# A minibinder against a Pseudomonadota protoglobin

Target, a protoglobin domain-containing protein: MKEIVRYLGIGTRSQLLAEQLWQHIEEPSGEIIGAFYRDTQQSAAGSLLEGRIIERLSVAQREHWHSLFNSGFDDAYLRRAALIGIKHHEMGLDPKWYIAAYALMKARFAEHLLLHTDVPLPLKSALVVTLEKYVAVDMALALSSYSSWLVD

Starting binder, 90 residues: SSLSVAELYFRYGGDDQLDRFIEAIIKFARKVIDAGDDDDDAEEAAAIEAIYKKLLAVHEEYKNADDATKKRLREEQISLVDELFSLLFL

Backbone model:
């Protein structure tokens, strides 16, 4: 994982931007995650949510996004992110749906940063670039449990 | 030469947005300098601090300047902020 973080050029400067990014999306994150679960419930993947308490999932998801942008990729974050990926693999989540879910959440965060903040325009671009890098690390960890199964 | 009104809207979102961009980048650069960013070598760190100091000085002068002086300082601000943005983000 350190090699991917290095390849993406993530360092102290990126971490400062990620914390700033979270400050801008923290307030709307509940609504964004709520919309995500409503969309998922109405999709072909909706059966994966049967018997789940959406409020609990929403709290856990928001806590994970906070951890992604604020942890500096510490050991606690890395373990949690890998365990979340293992859980989704064990539930039978198709990796195509996992990738699509990341794209949807990323798109909604980017939409908010671009359209619903008063951040100066050049800095919006820096925040969106940071969003791309950080979500890429998280998605790589989420999909790591699929690697031997997919390479086969 | 001076940026046209259209160029200011295209590049920065307008004149007021450029002022906000300069203030935001000054704040961010201060955080980078204070953190002692280990991503940068000594030469790059020195360049960031040098441009930061120049931009901060021009920003303070701009606040109290008459219109003719503001026009001159704006050209310097754009050059400095573009250079600092490149050092920090590209």
């Amino acid at each position: 994982m350190k090699e991917i973080v290095r390849y993406l050029g993530i360092g102290t400067r990126s971490q400062l931007l990620a914390e700033q990014l979270w400050q801008h999306i923290e307030e709307p994150s509940g609504e964004i995650i709520g919309a995500f679960y409503r969309d998922t419930q109405q999709s072909a993947a909706g059966s994966l949510l049967e018997g789940r308490i959406i409020e609990r999932l929403s709290v856990a998801q928001r806590e994970h996004w906070h951890s992604l942008f604020n942890s500096g990729f510490d050991d606690a974050y890395l373990r949690r992110a890998a365990l979340i990926g293992i859980k989704h693999h064990e539930m039978g989540l198709d990796p195509k749906w996992y990738i699509a879910a990341y794209a949807l959440m990323k798109a909604r965060f980017a939409e908010h940063l671009l359209l619903h903040t008063d951040v100066p325009l050049p800095l919006k671009s820096a925040l969106v670039v940071t969003l791309e890098k950080y979500v890429a690390v998280d998605m790589a960890l989420a999909l790591s449990s699929y690697s031997s199964w997919l390479v086969d | 030469s001076s940026l046209s009104v259209a160029e200011l809207y295209f590049r920065y979102g307008g004149d007021d947005q450029l002022d906000r961009f300069i203030e935001a980048i000054i704040k961010f650069a201060r955080k980078v300098i204070d953190a002692g960013d280990d991503d940068d070598d000594a030469e790059e760190a020195a360049a960031i601090e040098a441009i930061y100091k120049k931009l901060l000085a021009v920003h303070e002068e701009y606040k109290n300047a008459d219109d003719a002086t503001k026009k001159r300082l704006r050209e310097e601000q754009i050059s400095l902020v573009d250079e600092l943005f490149s050092l920090l983000f590209l």

The site had two parts. One target helix presented T12, R13, L16, L17 and Q20, while a loop carrying D118, V119 and P120 led into another helix bearing L121, P122, L123 and A126. All structures and binding outcomes here were computed, not measured.

Each step made replacements in the template, meaning the best binder so far, and was compared with it.

## Contacts around the target's R13

Step 1 was R20K/F28W/L88D. The binder's R20 had formed a salt bridge with the target's D118, F28 had rested against R13, L16 and L17, and L88 had touched R13 and hydrogen-bonded to it through the backbone. In the prediction, the trio seemed to hurt binding. No reliable pose emerged. Tryptophan's bulk or aspartate's charge may have interfered, but their effects could not be separated.

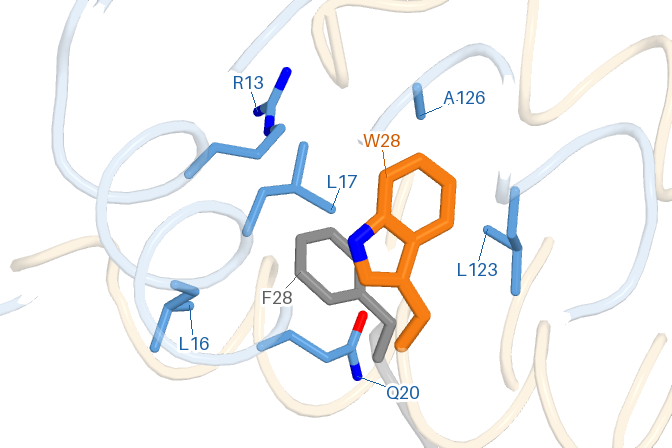
F28W overlaid on the earlier pose near target R13, L16 and L17, with the old side chain gray, the new one orange and target residues blue. The close-ups each come from a single predicted structure, whose polar contacts are dashed; the text counts only contacts that most of the models share.

Step 2 was Y12Q/Q17M/D38E. The binder's Y12 had lain against the target's P122, while Q17 grazed P120 and D38 grazed T12. I'd call this set neutral for predicted binding. Neither Q12 nor M17 held a contact, and E38 remained marginal. The binder's V5 and Y9 now reached P122, perhaps making up for the missing tyrosine.

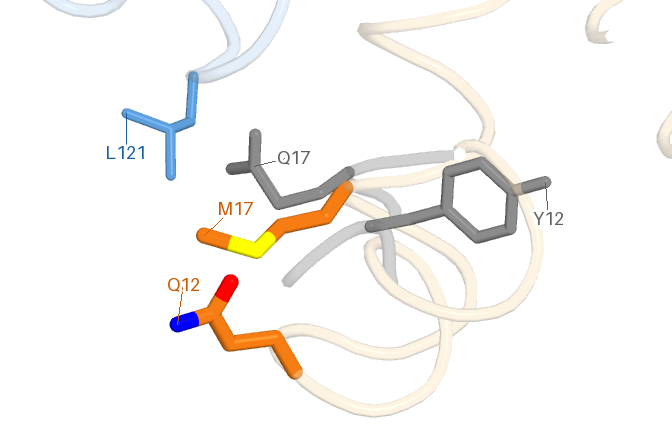
Y12Q and Q17M near target L121, with the old binder overlaid on the new pose.

Step 3 was D37Q, at a loop residue that had touched the target's T12 and paired with R13. The variant's predicted affinity probably stayed level with the template's. Q37 only brushed R13, and the binder's D40 lost its salt bridge too. These charge pairs seemed dispensable, though new contacts from the binder's V5 and Y9 may have compensated.

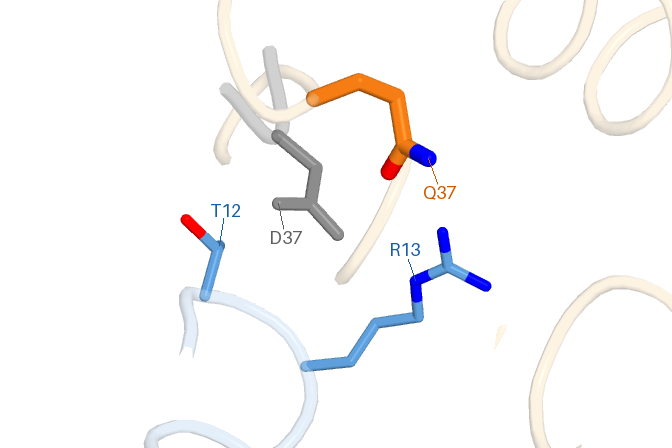
D37Q beside target T12 and R13.

Step 4 was K31T/V32I/D37K. K31 had skimmed the target's L16 and Q20, V32 had skimmed R13 and L16, and D37 had paired with R13. The modelled interface was likely worse than the template's, and no dependable pose was found. A lysine facing R13 could repel it where a neutral glutamine would not, although the other two replacements may have contributed.

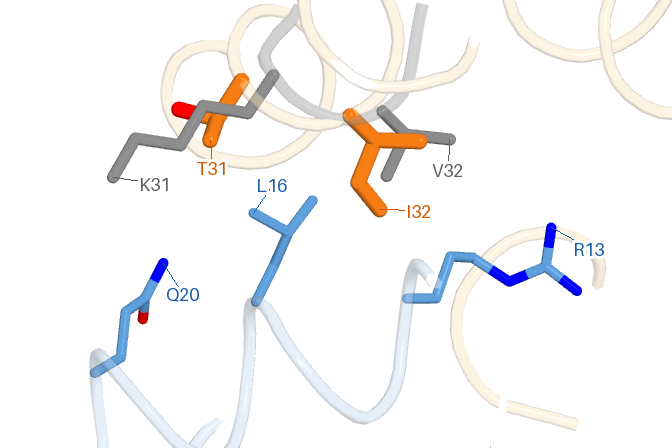
V32I and K31T near target R13, L16 and Q20.

Step 5 altered the binder by F28I/D37S, changing the ring that covered the target's R13, L16 and L17 and the aspartate beside R13. Its predicted grip loosened. The model settled on no convincing pose. Since losing that aspartate's charge had been tolerated in step 3, the likelier cause was isoleucine covering less surface than phenylalanine.

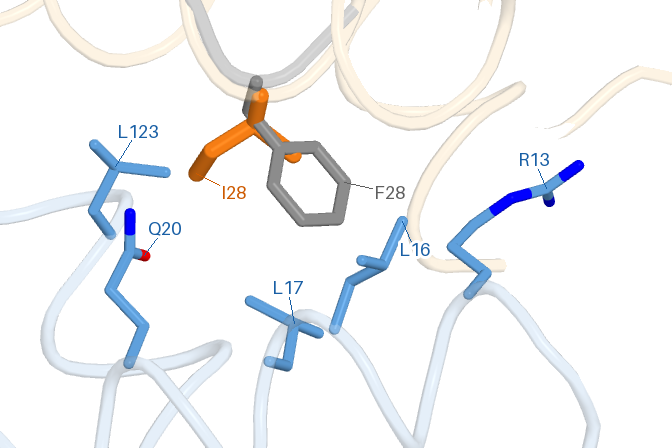
F28I overlaid on the earlier pose, facing target R13, L16 and L17.

Step 6 was L88N, where the helix 4 leucine had both leaned on the target's R13 and hydrogen-bonded to it. With this replacement, predicted binding appeared unaffected. N88 gave up the packing but kept the bond, which came from the backbone and so presumably did not need leucine.

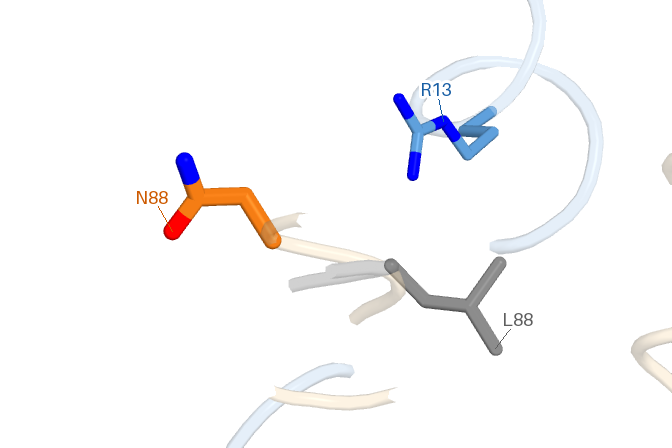
L88N next to target R13.

## The target's proline-bearing stretch

Step 7 was R20D/A24S/D40E. R20 had engaged the target's D118, A24 had just reached P120 and L123, and D40 had paired with R13. The combination seemed binding-neutral in the model. E40 preserved the salt bridge, S24 settled against P120, and D20 made only a glancing contact there. Even reversing the charge at position 20 was tolerated, suggesting that the D118 pairing contributed little.

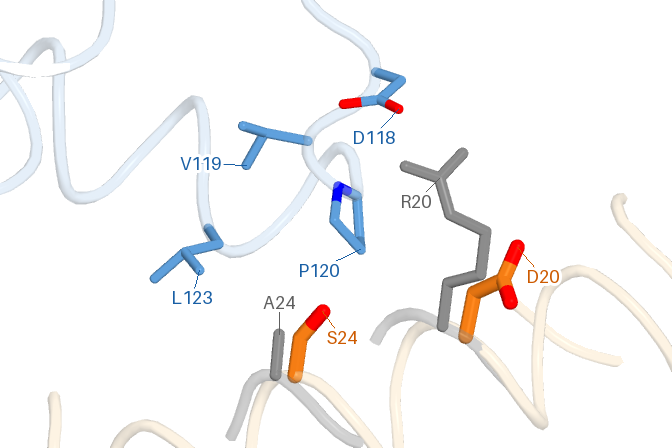
R20D and A24S near target D118, V119, P120 and L123.

Step 8 was F85Y, at a helix 4 ring that had packed against the target's P122. I'd call it a winner for predicted binding, and it became the template. Y85 kept the packing and added a hydrogen bond to the P122 backbone. Its hydroxyl could donate to the proline's carbonyl, a plausible source of the gain. Meanwhile the binder's V5 and Y9 replaced Y12 against P122, and R20 drew away from D118.

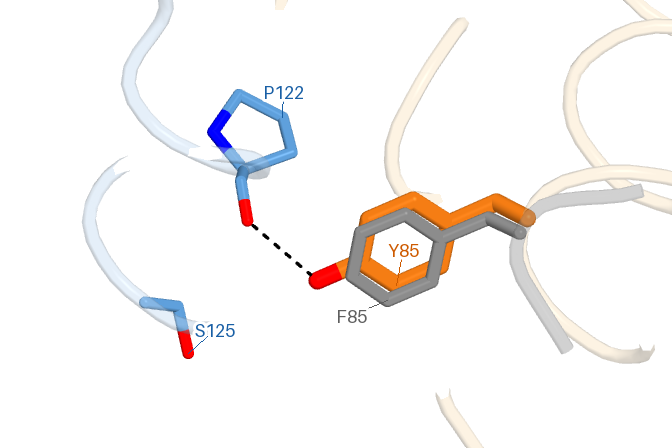
F85Y beside target P122 and S125.

Step 9 was R20V/I25T/Y85R. R20 and I25 had only fringe contacts with the target's P120 and L123, respectively, whereas Y85 had both packed and bonded at P122. Predicted affinity probably sank far below the template's, and the pose became unreliable. Trading the ring for a flexible, charged arginine was the leading suspect, though threonine at 25 could also have weakened the binder's own packing.

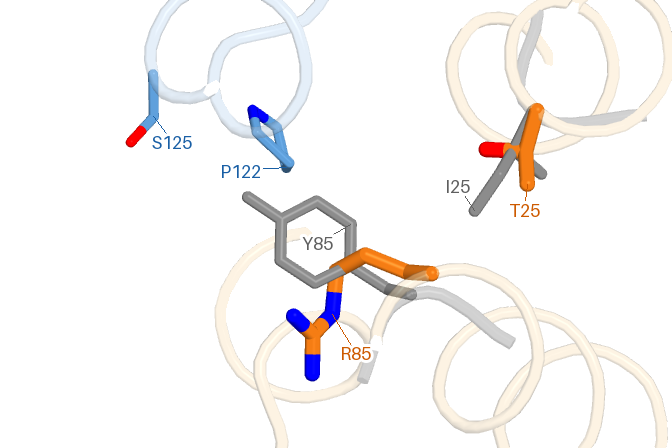
Y85R and I25T, with target P122 and S125.

Step 10 was G13A/A24Q/D40L. The binder's G13 had no lasting contact, A24 had touched the target's P120, and D40 had formed a salt bridge with R13. The computed interface was likely better than the template's, so all three were carried forward. A13 still made no contact, but the longer Q24 reached both P120 and L123. L40 now packed against R13, as did the binder's V32. Arginine has a nonpolar stem, and covering it may have been worth more than an exposed charge pair, though no single replacement could be credited.

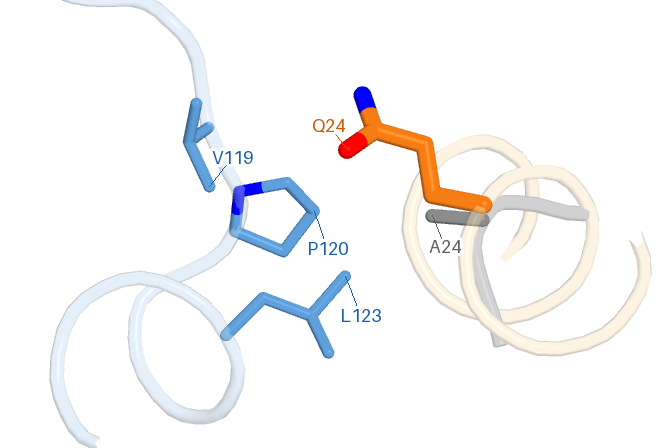
A24Q near target V119, P120 and L123.

Step 11 altered helix 1 by V5L, where valine had sat against the target's P122. The binder's modelled grip stayed about as it was, and valine was retained. L5 touched the same proline, so the extra carbon apparently added little. The binder's R20 regained its D118 salt bridge without evident benefit.

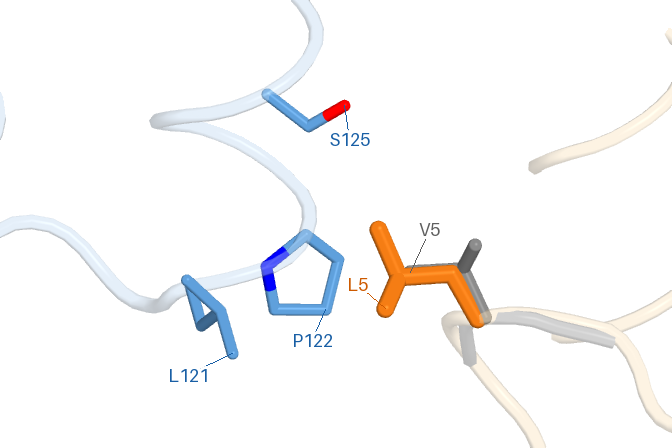
V5L near target L121, P122 and S125.

Step 12 was Y9F/D38P. Y9 had spanned the target's P120, L121 and P122, while D38 had brushed T12. With this pair, predicted binding appeared enhanced, giving a new template. Both positions kept the same partners, so the contacts did not explain the gain. Phenylalanine may have suited the nonpolar surface better, or proline may have stiffened the binder's loop.

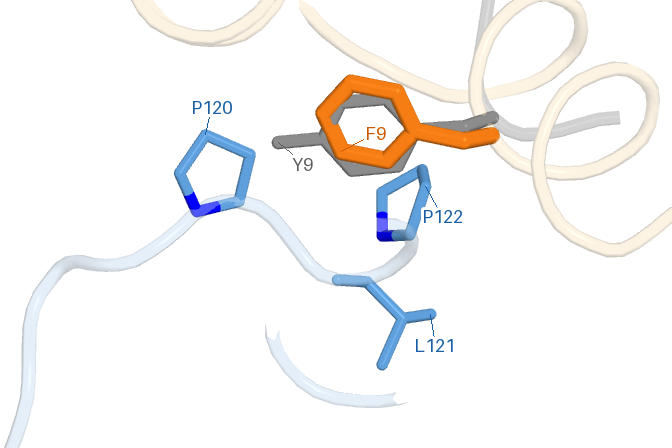
Y9F against target P120, L121 and P122.

## Helix 4 and the rest of the binding face

Step 13 was R20Y/L88D/F89L. R20 had contacted the target's D118 backbone and P120, L88 had bonded to R13 through its own backbone, and F89 had nestled among L17, L123 and A126. In the prediction, this set seemed to hurt binding badly. No trustworthy pose remained. Leucine may have underfilled the space F89 occupied, but L88D had also appeared in step 1, and the cause stayed unresolved.

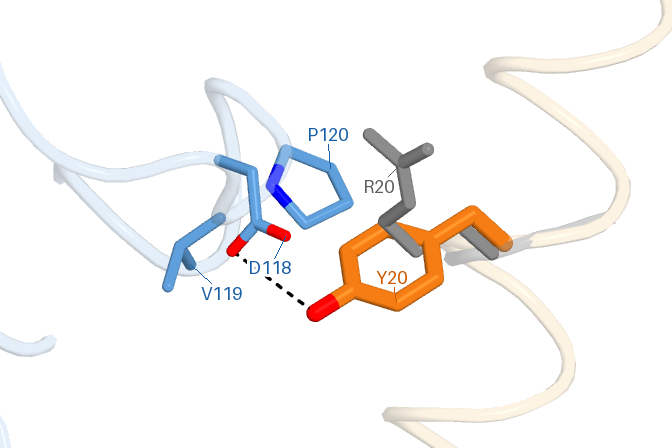
R20Y near target D118, V119 and P120.

Step 14 was R20K/Y85I/F89E. R20 had lain by the target's D118 and P120, Y85 had held P122, and F89 had covered L17, L123 and A126. I'd call the combination a loser for predicted binding. K20 formed a salt bridge with D118 and E89 formed one with R13, but I85 lost hold of the target and the binder's L87 lost its backbone bond to R13. Two new charge pairs apparently could not replace two well-packed rings.

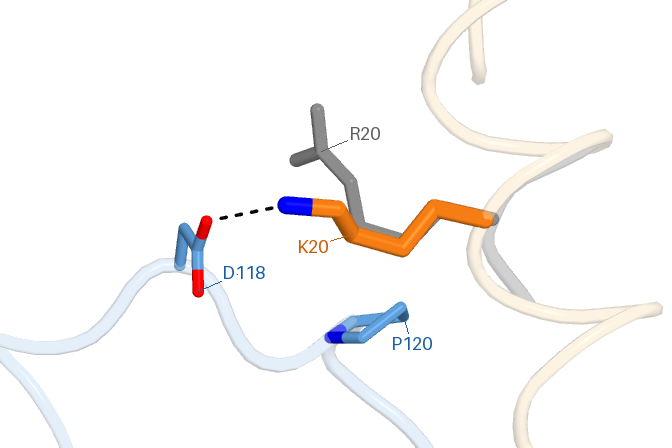
R20K beside target D118 and P120.

Step 15 was A6V/L73T/L87I. A6 had grazed the target's P122, L73 had no regular target contact, and L87 had made a backbone hydrogen bond to R13. Predicted affinity probably rose above the template's, and the variant took its place. I87 kept that bond, while V6 and T73 had no stable partners on the target. The contacts offered no explanation, though a subtle change within the binder was possible.

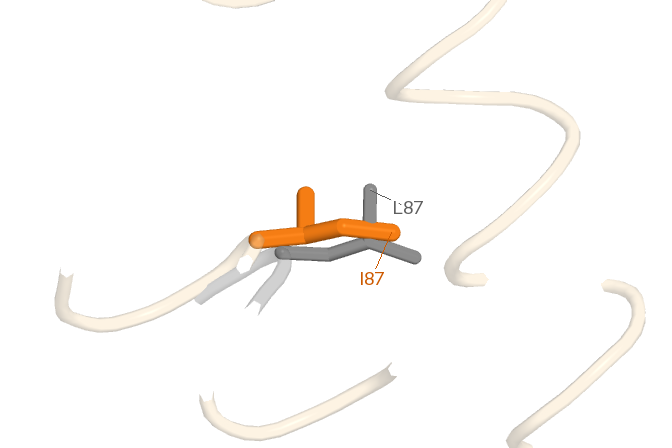
L87I, with no target residue close enough to be drawn.

Step 16 was K31Q, at a helix 2 lysine that had rested on the target's L16. The modelled interface was likely equal to the template's, and lysine stayed. Q31 kept the L16 contact and added a hydrogen bond to the target's Q20. At the rim of the site, such a bond may merely replace one with water.

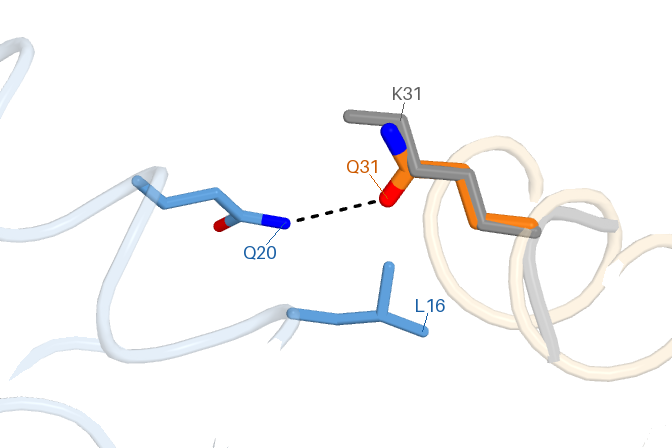
K31Q beside target L16 and Q20.

Step 17 altered the binder by F9L, at the ring lying across the target's P120, L121 and P122. Its predicted grip loosened greatly. L9 reached only P122. Tyrosine and phenylalanine had each covered all three residues, so this position seemed to need a broad aromatic face as well as nonpolar character.

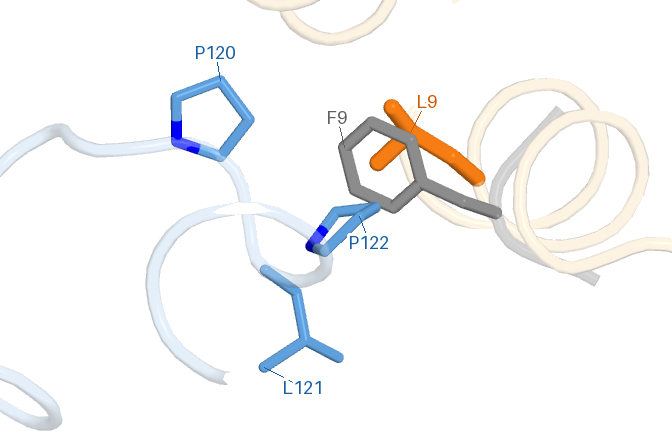
F9L near target P120, L121 and P122.

## What the target wanted

The best design came from step 15 and carried F85Y, G13A/A24Q/D40L, Y9F/D38P and A6V/L73T/L87I. It was predicted to bind far better than the starting binder, with a confidently modelled interface.

Final binder: SSLSVVELFFRYAGDDQLDRFIEQIIKFARKVIDAGDPDLDAEEAAAIEAIYKKLLAVHEEYKNADDATKKRTREEQISLVDELYSILFL

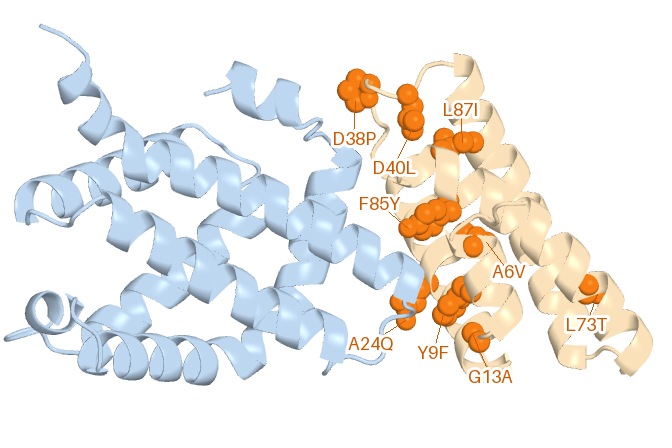
The final complex, with the target pale blue, the binder pale orange and side chains that differ from the start as orange spheres.

The predictions favored aromatic rings over the target's nonpolar surface. Around its P120–L123 stretch, the binder used F9 and Y85, the latter also bonding to the P122 backbone. V5, Q24 and the untested F21 added packing there. F28 covered the target's R13, L16 and L17, and F89 bridged L17 to L123 and A126. Support for these last two rings was less direct, because they were only replaced in combinations.

At the target's R13, the favored arrangement combined nonpolar contact from the binder's V32 and L40 with backbone hydrogen bonds from positions 87 and 88. The D37 salt bridge remained but seemed optional, as did pairing with the target's D118.

The clearest thing to avoid was shrinking the ring at binder position 9. More tentatively, the predictions disfavored replacing F28, Y85 or F89, placing a positive charge at 37 or an aspartate at 88, and trading aromatic packing for salt bridges.